# Side-chain substitutions in a minibinder against a coffee phosphotransfer protein

The target is the histidine-containing phosphotransfer protein of Coffea arabica.

Target sequence: MNFKRINEGFRHGQLLQMIDEGYINLDFCGTMRDASATDPSSVVQIIHIYCAEMESLLFRLNRMIKDDSADLAVVTELSRTAKLKSERIGAERVLLECSNLVQACENKDIDNIHEALFYVKNEFKYTKTKLLDFAKLQKRIVNLENEEKKK

Starting binder: MEEEEEEEIAGFSTRALLAFLISLQFALLDEERKMGDDDKGKKKKKKLKELAQEAKEAVEEIRKGKDLKEIKKAALKILKEIKKVIKS

In silico complex, binder last:
């Protein structure tokens, strides 16, 4: 048995832990399996892109809702984009809070928009940590596979 | 790396620990089947079989609702013994 098999065991445990805690759903599992079948390192890229795009969206949203003259149509569209990206990757906790944010935008409820964005940012912080830990483990497995091929 | 592995196991829920131990059990049995029948291979086969049985027993203890803290200690012990077999 080699270190790759040990790390694959850790990956299996980590995946189930994230599902049990509600951070990801079965769509995440399917997406990662499909990406891994083509190129195992693309799993790492998909996670990093999601995290970077969400950070940018949430930063813009935060700045806009502090401005009394903020364009609600733009806030709503950015909120829908954050929801869609979270749905596509399968980030369940963030997706649920993004749905609340979109609803607050559609109701034009400014106080609820502030509250909902706070919860999106909070859930994204915790989800990002879990996703980056998973990406780190995936990268370790890929590196070990490459070392095996050189032998 | 040992500190990271200790922290990861310490944080596992019941289901995560179960998945890890089951994966380890089958990985150990697969590796045992690959060992040769010479004197060195027989020693490794015996050790790998013992570790697979320990992993299986840990899984059974989880299913009986035993204390996860003790089972996490057993998982760490098994992992350390596997690394000794890899290096030998």
């Amino acid at each position: 048995m080699n270190f790759k098999r040990i790390n694959e065991g850790f990956r299996h445990g980590q995946l189930l832990q994230m599902i049990d805690e509600g951070y990801i759903n079965l769509d995440f599992c399917g997406t990662m399996r499909d990406a891994s079948a083509t190129d195992p390192s693309s799993v790492v890229q998909i996670i990093h892109i999601y995290c970077a795009e969400m950070e940018s969206l949430l930063f813009r949203l935060n700045r806009m809702i502090k401005d009394d003259s903020a364009d609600l149509a733009v806030v709503t569209e950015l909120s829908r984009t954050a929801k869609l990206k979270s749905e596509r990757i399968g980030a369940e906790r963030v997706l649920l809070e993004c749905s609340n944010l979109v609803q607050a935008c559609e109701n034009k409820d400014i106080d609820n928009i502030h509250e909902a964005l706070f919860y999106v940012k909070n859930e994204f912080k915790y989800t990002k940590t879990k996703l980056l830990d998973f990406a780190k483990l995936q990268k370790r497995i890929v590196n070990l596979e490459n070392e095996e091929k050189k032998k | 790396m040992e500190e990271e592995e200790e922290e990861e196991i310490a944080g596992f829920s019941t289901r995560a620990l179960l998945a890890f131990l089951i994966s380890l059990q089958f990985a150990l049995l697969d590796e045992e089947r690959k060992m040769g029948d010479d004197d060195k291979g027989k020693k490794k086969k015996k050790k790998l079989k013992e570790l697979a049985q320990e992993a299986k027993e840990a899984v059974e203890e989880i299913r009986k609702g035993k204390d996860l803290k003790e089972i996490k200690k057993a998982a760490l012990k098994i992992l350390k013994e596997i690394k000794k077999v890899i290096k030998s």

All structures and binding effects described here are computed, and none is measured.

## The second and fourth helices

Taken together, A27V and L28I appear neutral for predicted binding, and the starting design remains the running best. In the binder's second helix, Ala27 and Leu28 both touch the target's Met1. The branched replacements let go of it, although Val27 still rests on the target's Arg5. Small shifts elsewhere may compensate.

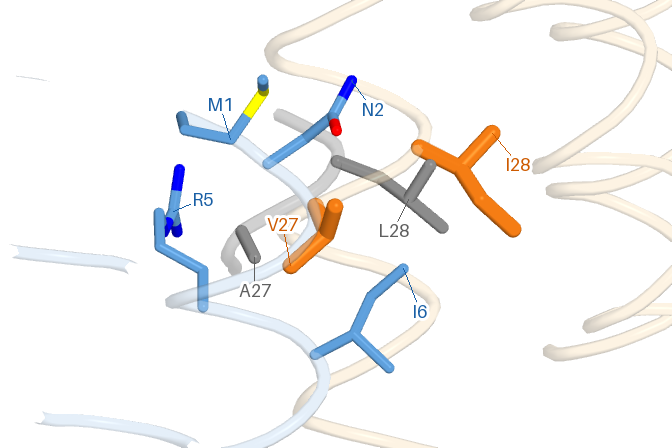
A27V and L28I near the target's Met1, Asn2, Arg5 and Ile6, with old side chains gray, new ones orange and target residues blue. In every panel, a dashed line is a polar contact in that particular model; some don't hold up in repeat predictions, and the text doesn't count them.

The E31R/L79N mutant has lower predicted affinity than the running best. The binder's Glu31 hydrogen-bonds to the backbone of the target's Met1, while Leu79, in the fourth helix, covers the target's Ile6 and Phe10. The mutant has no reliable placement, and either the reversed charge or the polar amide on a hydrophobic patch could be responsible.

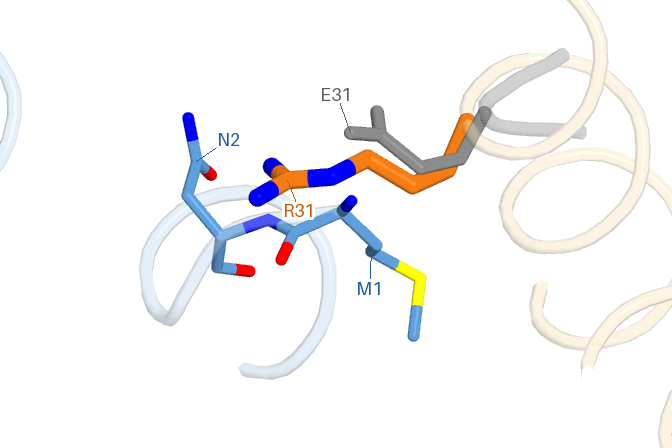
E31R, overlaid on the earlier pose, beside the target's Met1 and Asn2.

With S13N, F20M and A27V, predicted binding is essentially unchanged. In the binder's loop, Asn13 keeps serine's backbone hydrogen bond to the target's Gln17 but moves its side-chain bond from Gln17 to Asp20. Met20 retains phenylalanine's contact with the target's Phe10, though not Gly9, and Val27 again leaves Met1. None is carried forward.

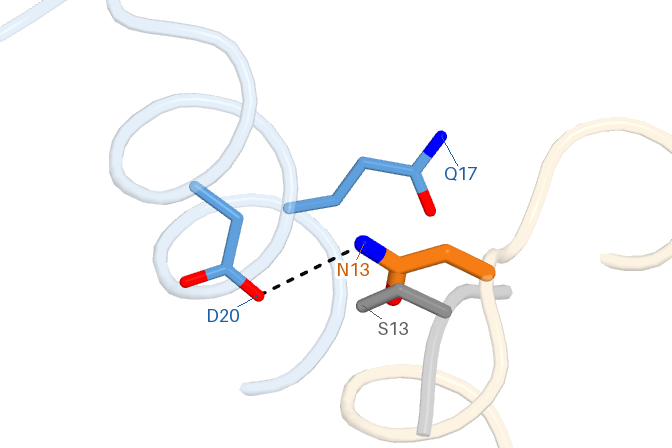
S13N with the target's Gln17 and Asp20.

The E31K/I82L mutant's predicted affinity decreases. Its position on the target is uncertain, whereas the binder's Glu31 and Ile82 originally share the target's Met1, with Ile82 also reaching Ile6. A positive charge at position 31 is again suspect, but leucine's different branching could also matter.

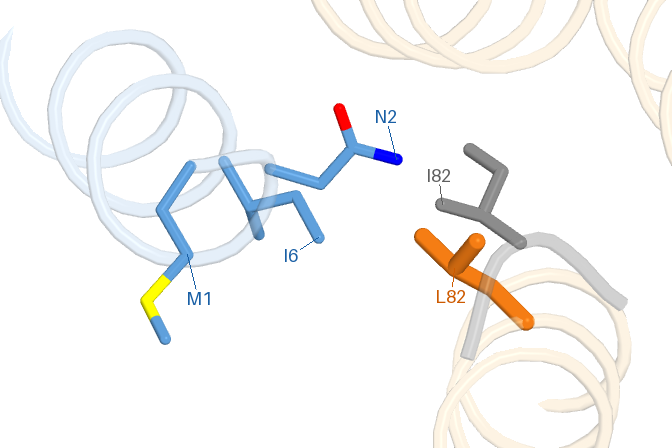
I82L near the target's Met1, Asn2 and Ile6.

## The surface around the target's Phe10

As a pair, E8W and A27Q appear to leave predicted binding about the same, and neither is kept. In the binder's first helix, Glu8 touches only the target's Phe10, while the larger tryptophan also reaches Gln14 and Leu137. Gln27 gives up Met1 and hydrogen-bonds to the backbone of the target's Arg5 and Ile6. Losses along the second helix, including Ser23's bond to the target's His12, may offset these gains.

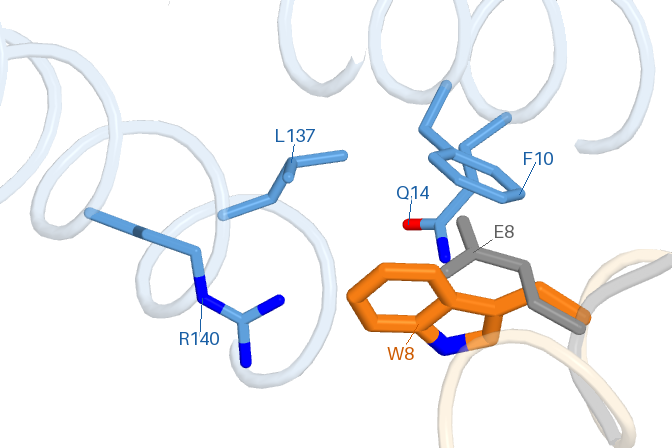
E8W with the target's Phe10, Gln14, Leu137 and Arg140.

For E8Q, F12I and L79F, computed affinity is lower than that of the running best. All three original side chains lie against the target's Phe10, and the binder's Phe12 also covers Gly13. Reshaping so much of this cluster plausibly spoils its fit, but no trustworthy complex emerges to show how.

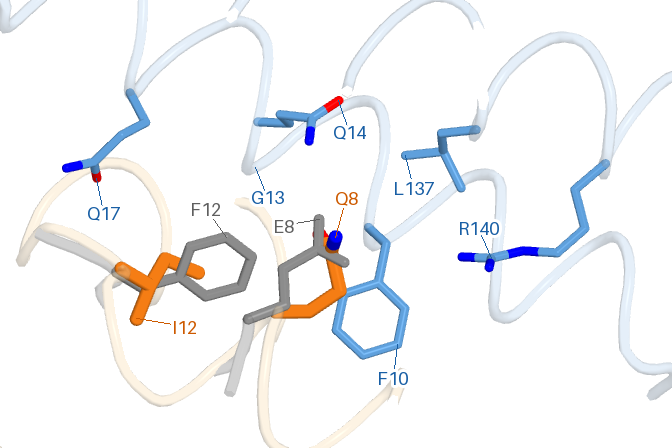
E8Q and F12I, overlaid on the earlier pose, near the target's Phe10, Gly13, Gln14 and Gln17.

Predicted binding weakens with A27Q and L79I, and the model cannot place the mutant confidently. Because Gln27 is tolerated alongside Trp8, suspicion falls on Ile79. Branching closer to the backbone may keep it from meeting the target's Ile6 and Phe10 as leucine does.

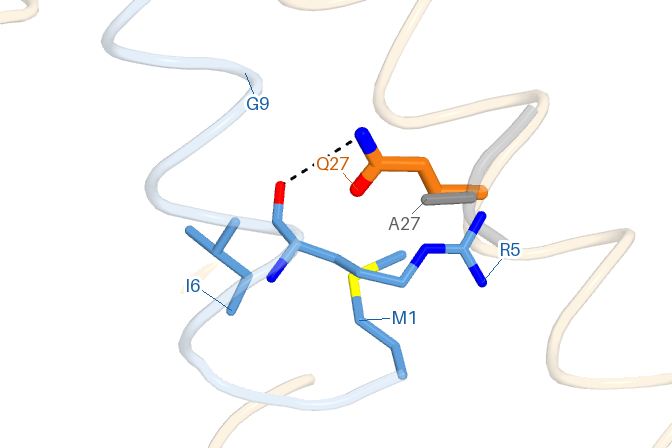
A27Q near the target's Met1, Arg5, Ile6 and Gly9.

The R15H/I82V mutant maintains its predicted affinity and is not adopted. The binder's His15 replaces arginine's salt bridge to the target's Asp20 with a hydrogen bond and still lies against Leu16. The shorter Val82 holds the target's Met1 but loses Ile6. Neither the salt bridge nor that Ile6 contact seems essential.

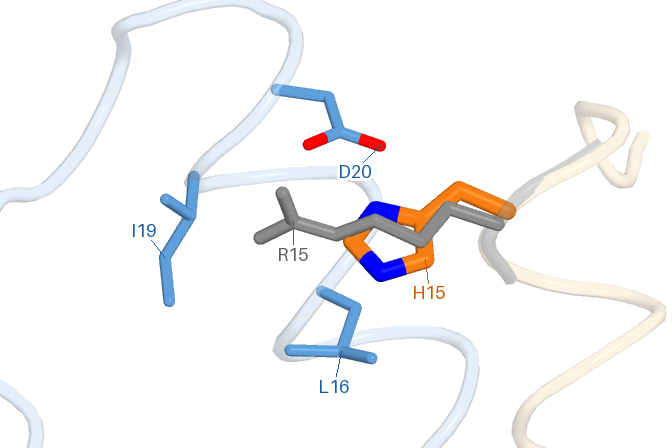
R15H with the target's Leu16, Ile19 and Asp20.

In combination, F12A and D30S appear to disfavor binding in the predictions. Alanine removes the ring lying over the target's Phe10 and Gly13, and serine removes the binder's salt bridge to the target's Arg5. With no dependable structure for the mutant, the two losses cannot be weighed separately.

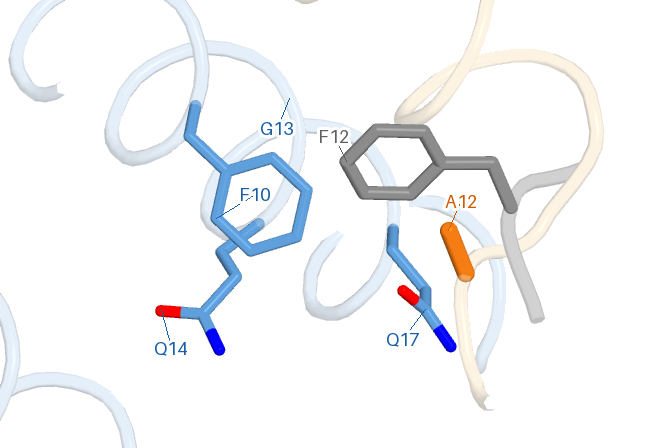
F12A near the target's Phe10, Gly13, Gln14 and Gln17.

The mutant carrying E4A, E5S and F12Y falls below the running best in predicted affinity. The binder's Glu4 originally pairs with the target's Lys136 and Arg140, and Glu5 and Phe12 touch Phe10. Lost acidic groups, a shorter reach and an added ring hydroxyl are all possible causes, since the new contacts remain unresolved.

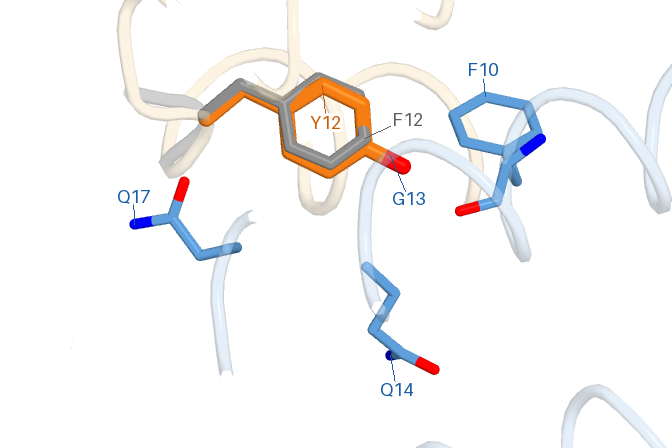
F12Y, overlaid on the earlier pose, near the target's Phe10, Gly13, Gln14 and Gln17.

G11R, L79Y and I82A together weaken computed binding. The binder's Gly11 ends the first helix with a backbone hydrogen bond to the target's Gln17, a geometry that arginine might disturb. Tyrosine adds bulk and alanine removes it where the fourth helix meets the target's Met1, Ile6 and Phe10. No convincing binding mode separates these possibilities.

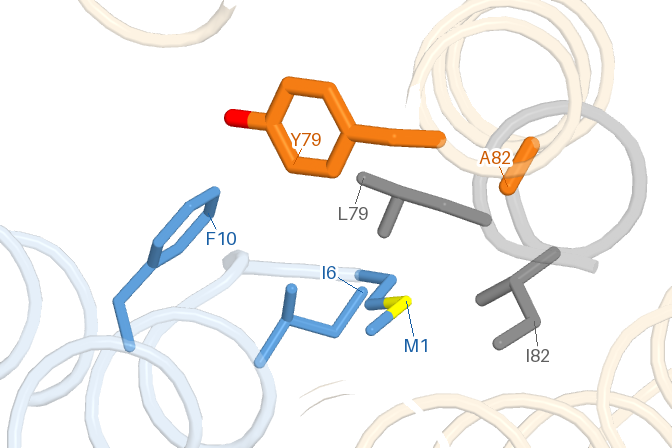
L79Y and I82A near the target's Met1, Ile6 and Phe10.

## The first two helices and their connecting loop

The E8M/S23K/F26E mutant's predicted affinity increases greatly, and it becomes the running best. The binder's Met8 keeps the contact with the target's Phe10 and adds Leu137, a nonpolar setting that plausibly suits methionine better than glutamate. Lys23 trades serine's hydrogen bond to the target's His12 for packing along Gly9 and His12. Glu26, like the phenylalanine before it, only grazes the target's Arg5, although its charge is complementary. The gain belongs to the set, particularly as Trp8 also reaches Leu137 without a net benefit in its mutant.

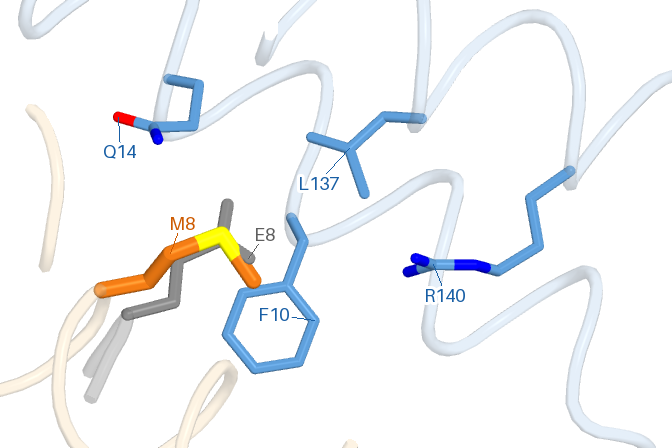
E8M with the target's Phe10, Gln14, Leu137 and Arg140.

Added together, E5Y, F20M and L29V appear neutral for predicted binding and are left behind. The binder's Tyr5 stays on the target's Phe10 and gains a hydrogen bond to Asn7, while Met20 preserves the contacts with Gly9 and Phe10. Position 29 makes no lasting contact with either side chain. Elsewhere, the binder's Ala27 and Leu79 lose the target's Met1 and Ile6, respectively.

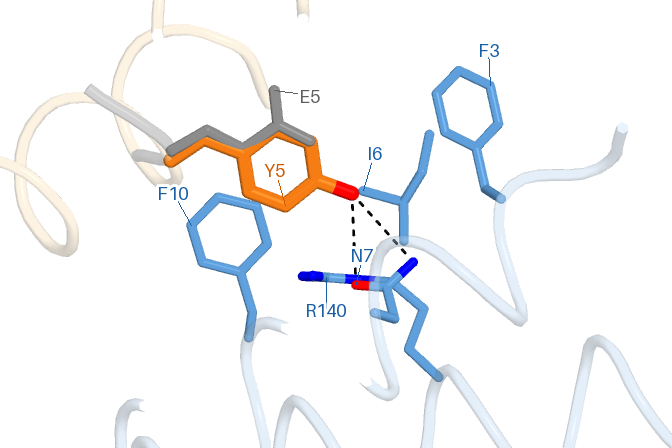
E5Y with the target's Phe3, Ile6, Asn7, Phe10 and Arg140.

Against the running best, E4D with A16L gives far lower predicted affinity, and no credible pose. The binder's Ala16 sits against the target's Gly13 and Gln17, where the helices probably approach too closely to admit leucine. The shorter Asp4 may also struggle to reproduce glutamate's salt bridges to the target's Lys136 and Arg140.

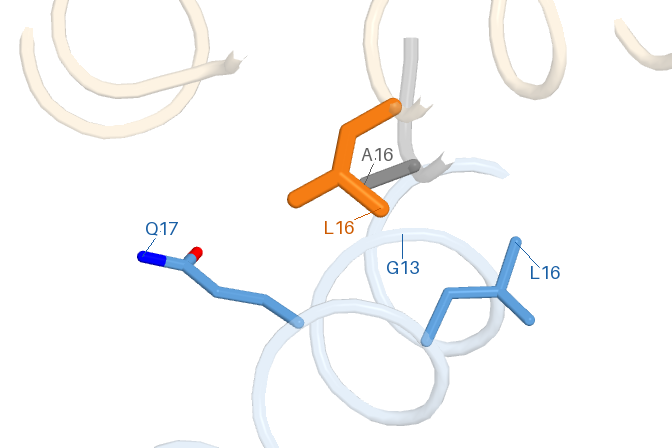
A16L near the target's Gly13, Leu16 and Gln17.

Predicted binding improves with S13D and A27V, and this mutant becomes the running best. The binder's Asp13 retains the backbone bond to the target's Gln17, but exchanges serine's side-chain bonds to Gln17 and Asp20 for packing, bringing like charges together at Asp20. Val27 keeps the target's Arg5 and releases Met1. These contacts do not explain the gain. Earlier Val27 mutants are neutral, which hints at a role for Asp13, but their backgrounds differ.

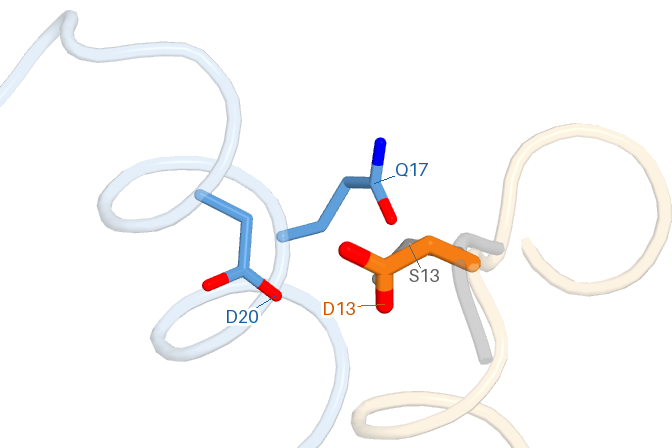
S13D with the target's Gln17 and Asp20.

The A19E/F20Y mutant's computed affinity decreases sharply, so it is set aside. The binder's Ala19 touches the target's His12, whereas Glu19 lies against Leu16. Tyr20 still covers the target's Gly9 and Phe10, but the binder's Met8 and Phe12 lose Gln14. A carboxylate beside leucine or a hydroxyl in a tight nonpolar site could account for the decline.

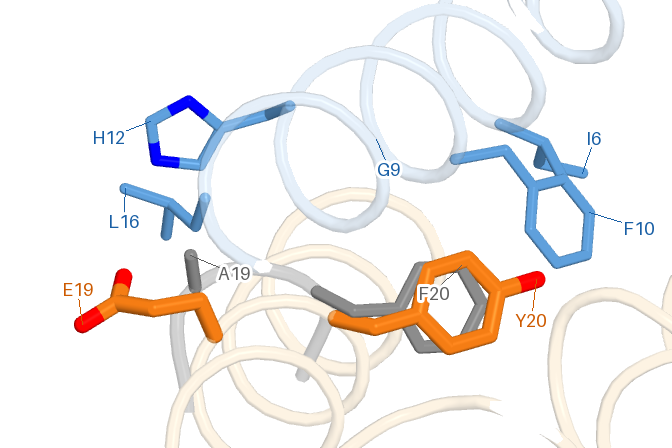
F20Y and A19E near the target's Ile6, Gly9, Phe10, His12 and Leu16.

## What the target wants from a binder

The best design overall carries E8M, S13D, S23K, F26E and A27V. It has a confidently modelled interface and is predicted to bind far better than the starting design.

Final binder: MEEEEEEMIAGFDTRALLAFLIKLQEVLLDEERKMGDDDKGKKKKKKLKELAQEAKEAVEEIRKGKDLKEIKKAALKILKEIKKVIKS

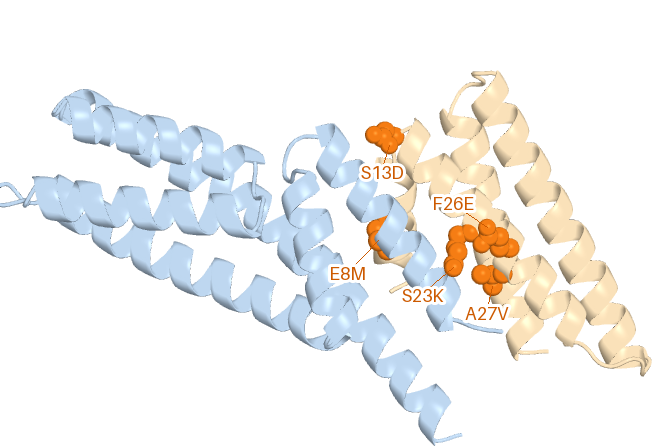
The final complex, with the target pale blue, the binder pale orange and side chains that differ from the start as orange spheres.

The predictions favor a largely hydrophobic cluster around the target's Phe10, formed by the binder's Met8, Ile9, Phe12, Phe20 and Leu79. Methionine is tolerated at position 20, but every mutant that replaces Phe12 or Leu79 fares worse, always with other substitutions present. Small residues at binder positions 16 and 19 appear to suit the close approach to the target's Gly13 and His12, while the backbone at Gly11 and Asp13 engages its Gln17.

Toward the edges, the predictions favor keeping the binder's Glu4 opposite the target's Arg140, Asp30 opposite Arg5, and a salt bridge or hydrogen bond from position 15 to Asp20. The binder's Glu31, Ile82 and Ile86 surround the target's Met1, with valine acceptable at position 82. Lys23, Glu26 and Val27 lie near the target's Arg5 and are supported only as parts of combinations.

The predictions caution against positive charge at binder position 31, bulk at 16, reshaping at 12 or 79, shortening Glu4, and pairing Glu19 with Tyr20. Each warning is an inference from substitutions made together.